The binder covered a patch of the HupH hydrogenase expression protein C-terminal domain-containing protein, from Pseudomonadota, where several strands meet short helical segments and loops. The strands presented many hydrophobic side chains, while the helical parts carried several acidic ones.

The target sequence, which may be a single domain of the protein, was: MPSINSDDEPWRGNALPLLNEIRHALEQLLSSGETTVIDLGALPMGPQDEAELLAALGTGEVDATINAGGPSSVRETAFHGVWLVTHRNELDEIVARFVEVAFVPELLMSQPEDVADSIAALAKNLGVEQNIRK

The starting design was an 82-residue minibinder: PRPLTKQERKERFVLLYLLRKMAEEGRRQGFPRYERLMEETVEKSEEGEFKEALEAFERAEEVNGELANRFKGIPEMIAKLI

The two are predicted to dock like this:
Amino acid sequence: MPSINSDDEPWRGNALPLLNEIRHALEQLLSSGETTVIDLGALPMGPQDEAELLAALGTGEVDATINAGGPSSVRETAFHGVWLVTHRNELDEIVARFVEVAFVPELLMSQPEDVADSIAALAKNLGVEQNIRK
Amino acid sequence: PRPLTKQERKERFVLLYLLRKMAEEGRRQGFPRYERLMEETVEKSEEGEFKEALEAFERAEEVNGELANRFKGIPEMIAKLI
């Protein structure tokens, strides 16, 4: 079966150094638990370089959206521990995009205040807190 | 500070996430005045003092507009919660 010659890989531009940085961040995550966040908007990358990076990262099994004015998307890449976080405003424009190297991205965690609200709401539905408030 | 609705708490959560990343970037690039002002923005937002948070953000922008303006619409997100 013939193979494609790869003398010049399609992502040899500025995406390759970033892919190597991500690999090192994964090594650091596994060895020490330290997480890394790479702000894609802070890098000297053109749209072509960003598209090549995103294509190389691919897609994984987890896809989540947090609606908070505009949608924040948290998407697992094809590489476990490598997450693409995209925040969009109400006009569907990308405000921020990060690569987060972590076991679990921060945005997916339930917040203690919201959990406390759920406790109260569930108690009310079960008829517990109404008697106490009177 | 006024109580936030459930939706506004979610908006604050995303805002805080973004502001913390901006503060971390200021630290990483060696801009300590910017970092302190972004940390103040975070603290005021956590406290529900969004007018004060907006003022701190605007001062951070005066110190380093390039860093402060990388993300579109941050001051509008803060102002919406006032």

Every structure and binding outcome described here was computed, and none was measured in an experiment. Each trial made one mutation in the parent sequence, meaning the best design up to that point, and was compared with it.

## Trial 1: K10W

Lys10, in the binder's first helix, was replaced by a large aromatic tryptophan. The starting design had no reliable predicted position on the target, so no contacts could be assigned to the lysine. Predicted affinity decreased, and the mutation was dropped. The variant could not be placed with confidence either, which left the loss without a structural explanation.

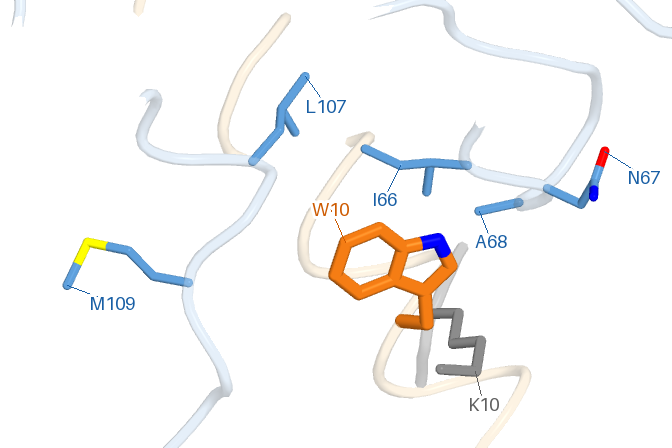
K10W is shown with the old side chain in gray, the new one in orange, and target residues including Ile66, Asn67 and Ala68 in blue. The close-ups each come from a single predicted structure, whose polar contacts are dashed; the text counts only contacts that most of the models share.

## Trial 2: R12V

On the same helix, Arg12, whose partners were likewise unknown, became valine. This mutation was predicted to be deleterious, so the arginine stayed. The binding mode remained uncertain. Valine removes a charge and is a poorer helix former than arginine, and either could have mattered.

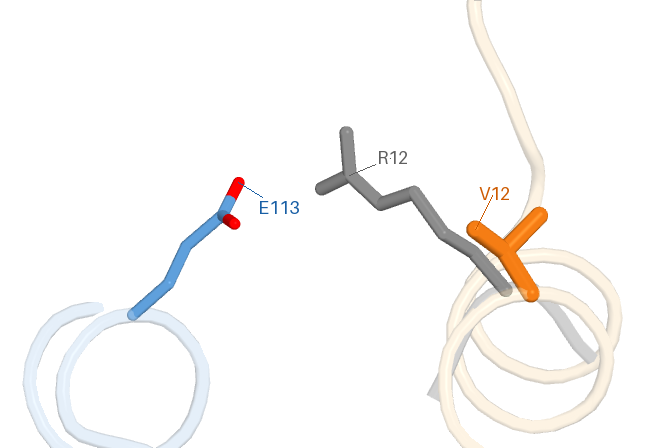
R12V is shown with target Glu113.

## Trial 3: K72E

K72E reversed the charge of a binder loop residue that had no established contacts. By the model, the variant was less likely to bind, and it was set aside. An added negative charge might be unwelcome near an acidic surface, but there was no dependable complex in which to check that idea.

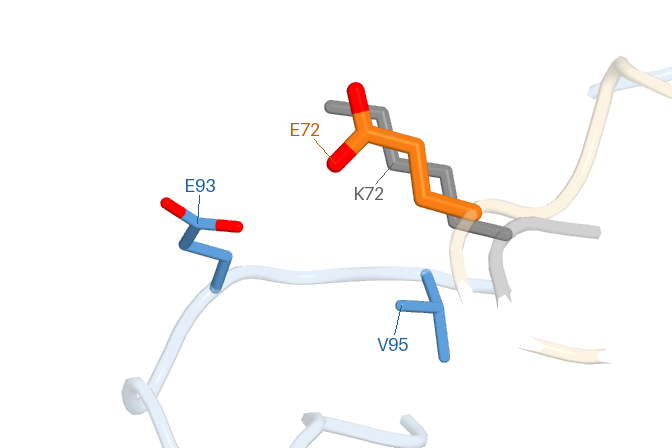
K72E appears alongside target Glu93 and Val95.

## Trial 4: L18A

Leu18 of the binder's first helix, also without a defined partner, was trimmed to alanine. Predicted affinity fell, and the parent sequence was retained. No clear interface emerged. Because alanine suits helices well, the loss of hydrophobic bulk seemed a likelier cause than damage to the helix.

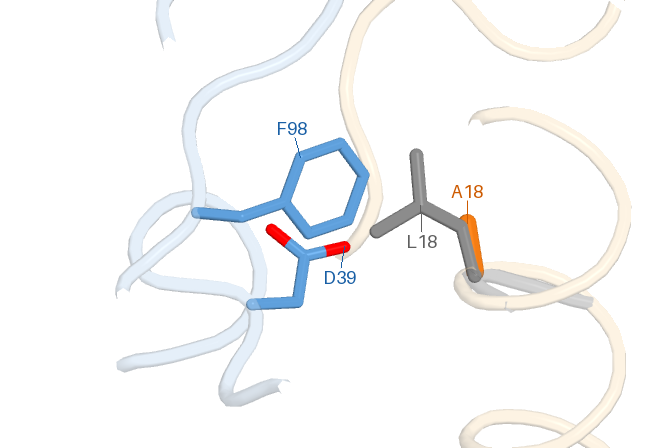
L18A is shown with target Asp39 and Phe98, with the old binder superimposed on the new pose.

## Trial 5: L18P

The same leucine was next changed to proline. The mutation was predicted to destabilize the complex and was not kept. Again the model gave no trustworthy placement. Proline gives up much of leucine's reach and also lacks the amide hydrogen needed for helical hydrogen bonding, so both packing and backbone may have suffered.

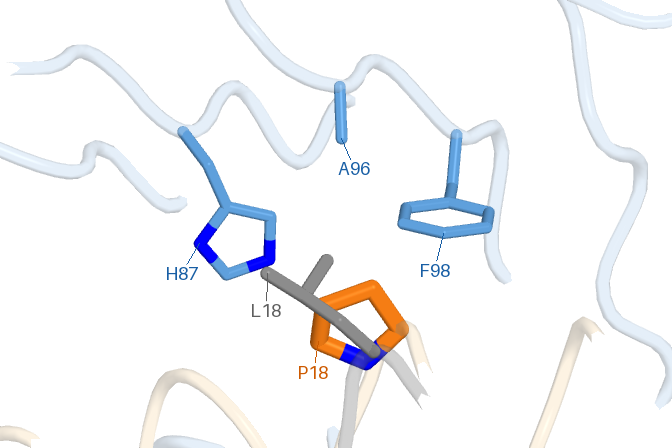
L18P is drawn with target His87, Ala96 and Phe98.

## Trial 6: L18Y

Tyrosine then took the place of binder Leu18, bringing an aromatic ring and a hydroxyl. Predicted affinity decreased here too, and leucine remained. The contacts were still unresolved, but with both smaller and larger replacements faring worse, the position appeared to prefer leucine's size and shape.

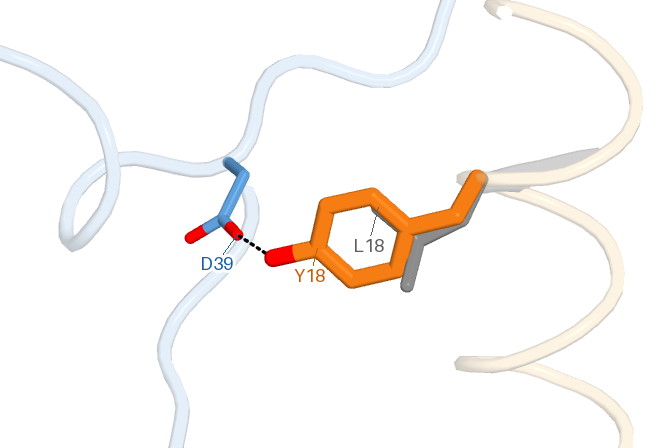
L18Y is shown with target Asp39, with the old binder overlaid on the new pose.

## Trial 7: F13K

Phe13, another first-helix residue with no assignable contacts, was mutated to lysine. Predicted affinity increased, and F13K became part of the parent sequence.

The binder now had a well-defined position on the target. Its Lys13 hydrogen-bonded to the backbone of target Leu107 and Met109 and lay against Leu107 and Gln111. Lysine can do two jobs at such a site: its methylene groups provide nonpolar contact, while its terminal amine donates hydrogen bonds to backbone carbonyls. Phenylalanine can only do the first, which probably explained the difference.

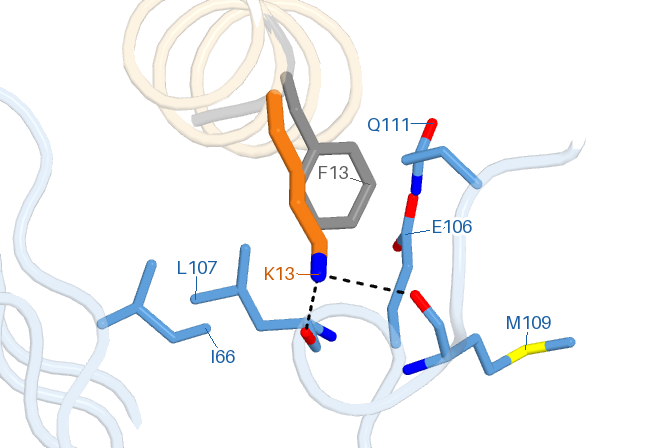
F13K is shown among target Ile66, Glu106, Leu107, Met109 and Gln111.

## Trial 8: V14N

The neighboring binder residue, Val14, rested against target Ala68 and was changed to asparagine. Predicted affinity fell sharply, so valine was retained. The model could no longer settle on a binding mode. An alanine methyl group offers an amide nothing to hydrogen-bond with, so asparagine would probably have had to shed water without compensation.

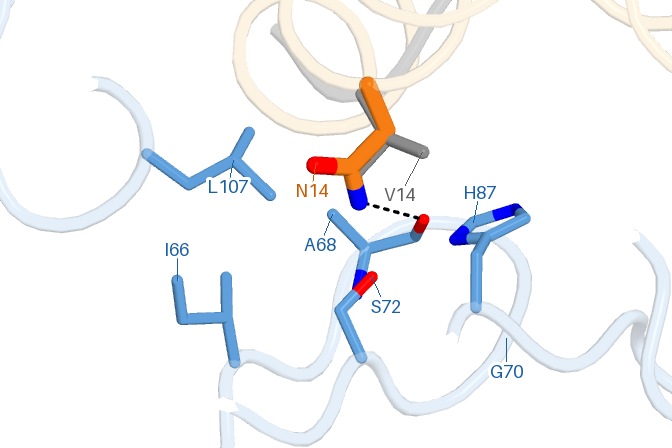
V14N is drawn with target residues including Ile66, Ala68, Ser72 and His87.

## Trial 9: R9Y

Arg9, in the binder's first helix, formed salt bridges with target Asp114 and Asp117 and leaned on Glu113. Replacing it with tyrosine was predicted to be neutral, and the parent sequence kept arginine.

Tyr9 lay against both aspartates and hydrogen-bonded to Asp117. Nearby, binder Arg12 moved its salt bridge from target Glu113 to Asp114 and packed against Glu113 instead. Binder Lys10 gained contact with target Ile66, while binder Lys13 lost contact with target Gln111. These gains and losses seem to have roughly canceled.

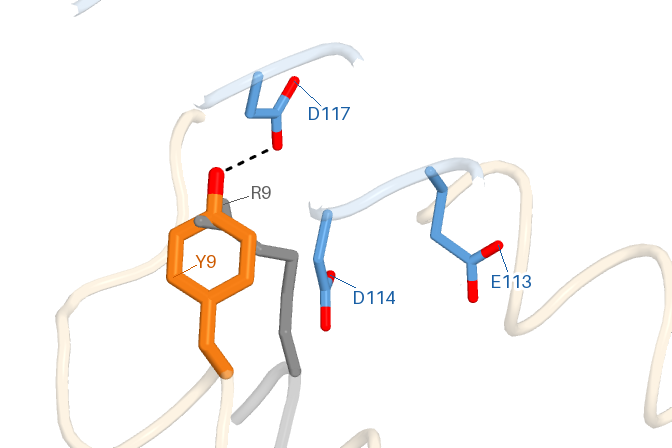
R9Y is shown with target Glu113, Asp114 and Asp117.

## Trial 10: Q7L

Gln7, near the start of the binder's first helix, only grazed target Asn67, Ala68 and Gly69. It was changed to leucine. Predicted affinity hardly moved, and the mutation was not carried forward. Leucine made the same glancing contacts, which suggested that too little of it was buried for its hydrophobicity to pay off.

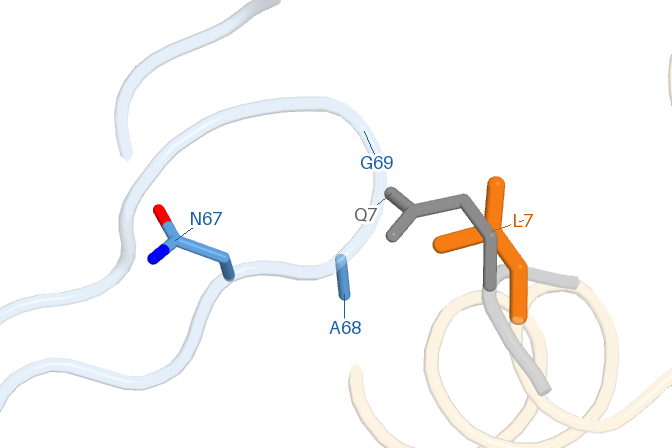
Q7L appears with target Asn67, Ala68 and Gly69.

## Trial 11: R9A

Binder Arg9, with its salt bridges to target Asp114 and Asp117, was this time cut back to alanine. By the model, the variant was about as likely to bind as the parent sequence, which stayed unchanged.

Ala9 just brushed Asp114, and binder Lys13 again lost its contact with target Gln111. Together with R9Y, this suggested that the Arg9 salt bridges added little overall. That is common for surface ion pairs, whose attraction is largely offset by the interactions with water that they replace.

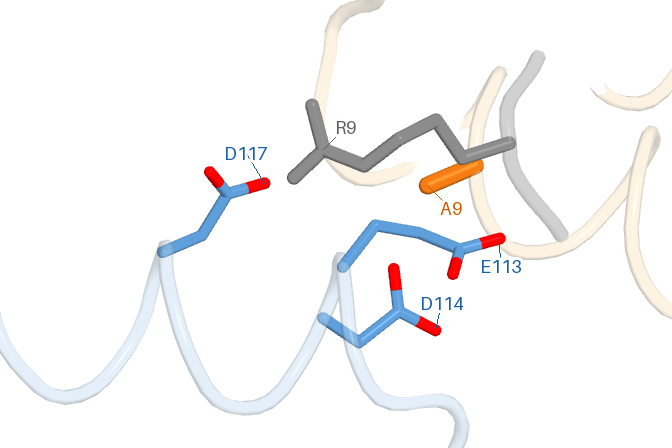
R9A is drawn with target Glu113, Asp114 and Asp117.

## Trial 12: K13I

Isoleucine replaced binder Lys13, which had hydrogen-bonded to the backbone of target Leu107 and Met109 and touched Gln111. The mutation was predicted to be deleterious and was discarded. The binder's placement became uncertain again, as it had been with phenylalanine here. Neither hydrophobic side chain can donate a hydrogen bond, which supported the inference that lysine's amine was the important feature.

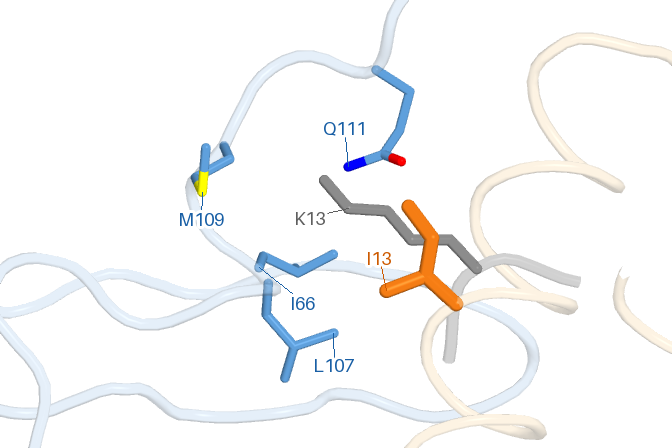
K13I is shown with target Ile66, Leu107, Met109 and Gln111.

## Trial 13: V14T

Binder Val14, in contact with target Ala68, was changed to threonine, which has nearly the same shape but a hydroxyl in place of one methyl. Predicted affinity decreased, though less than with asparagine, and valine stayed. This variant also lacked a reliable pose. A loss with the shape preserved pointed to polarity as the likely problem in both mutations.

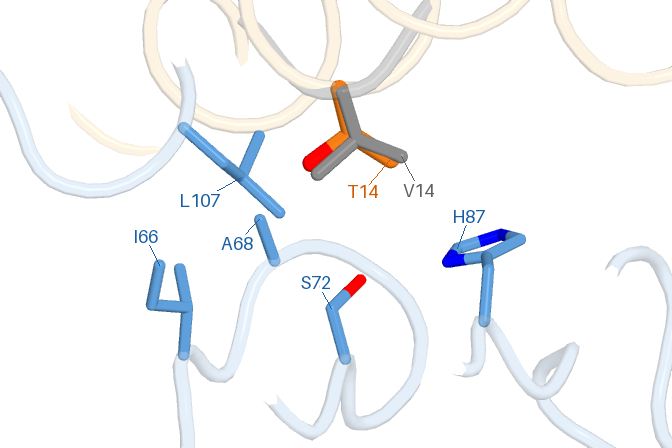
V14T appears among target Ile66, Ala68, Ser72, His87 and Leu107.

## Trial 14: L18F

In the parent sequence, binder Leu18 now sat against His87 and Phe98 on the target's strands. Mutating it to phenylalanine was predicted to destabilize the complex severely, so leucine was kept. No dependable interface remained to inspect. A rigid, flat ring may not have fitted where the branched leucine did. In line with the alanine, proline and tyrosine variants, the position seemed to need a particular shape as well as hydrophobicity.

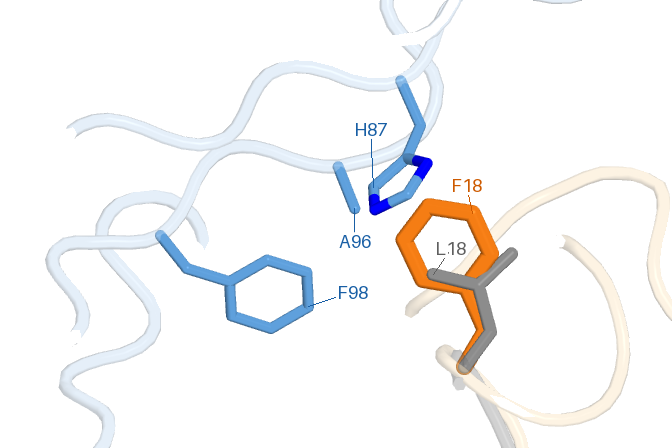
L18F is shown with target His87, Ala96 and Phe98, with the variant superimposed on the earlier design's pose.

## Trial 15: K21Q

Lys21, further along the binder's first helix, lay against target Val37 and Phe98 and formed a salt bridge with Glu106. It was replaced by glutamine. Predicted affinity rose greatly, and K21Q joined F13K in the parent sequence.

Gln21 kept the contacts with Val37 and Phe98 but lost the salt bridge, so the contacts alone did not explain the gain. One possibility was that holding a charge beside two hydrophobic residues cost more than the ion pair returned, and that a neutral amide was easier to accommodate.

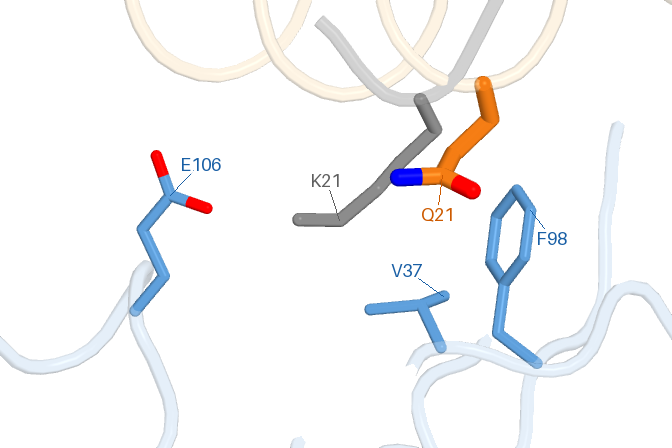
K21Q is drawn with target Val37, Phe98 and Glu106.

## Trial 16: F71I

Phe71, in a binder loop, rested on target Val95, Ala96 and Phe98 and was changed to isoleucine. The mutation was predicted to be beneficial and was kept.

Of those partners, Ile71 retained only Ala96. However, the adjacent binder residue, Arg70 in the fourth helix, now touched target Gly41 and hydrogen-bonded to its backbone. The smaller side chain may have let this part of the binder settle differently, with the benefit coming through its neighbor.

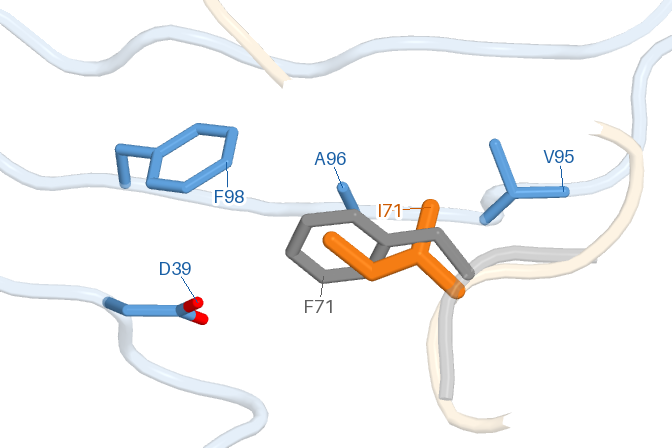
F71I is shown with target Asp39, Val95, Ala96 and Phe98.

## The resulting design

The best design carried F13K, K21Q and F71I. Its predicted affinity was far higher than that of the starting design, and its interface was modeled with confidence.

Its sequence was: PRPLTKQERKERKVLLYLLRQMAEEGRRQGFPRYERLMEETVEKSEEGEFKEALEAFERAEEVNGELANRIKGIPEMIAKLI

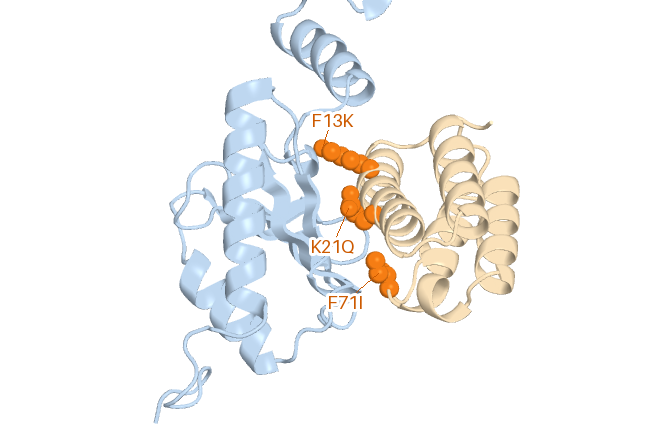
The whole complex is shown with the target in pale blue, the binder in pale orange, and the side chains that differ from the start as orange spheres.

The binder's first helix carried most of the predicted interface. Its Gln7 and Lys10 hydrogen-bonded to the backbone of target Asn67. Binder Tyr17 lay across target Val85, Phe98, Glu100, Glu106 and Leu107 and hydrogen-bonded to Glu100. Binder Arg12, Arg20 and Arg70 paired with target Glu113, Glu106 and Asp39, respectively, while binder Glu25 sat close to the like-charged Asp39. Positions 17, 20, 25 and 70 were never mutated, so their contributions remained untested.

Against this target, the predictions favored a binder with lysine at position 13 to reach the backbone of target Leu107 and Met109, a small nonpolar valine at 14 against Ala68, and leucine at 18 against His87 and Phe98. They preferred neutral glutamine to lysine at 21, and isoleucine to phenylalanine at 71. Positions 7 and 9 tolerated the mutations tried, even when salt bridges were lost. K10W, R12V and K72E were disfavored, although only the starting design was used to try them. The clearest things to avoid, by the model, were a purely hydrophobic side chain at 13, a polar one at 14, and alanine, proline or an aromatic ring at 18.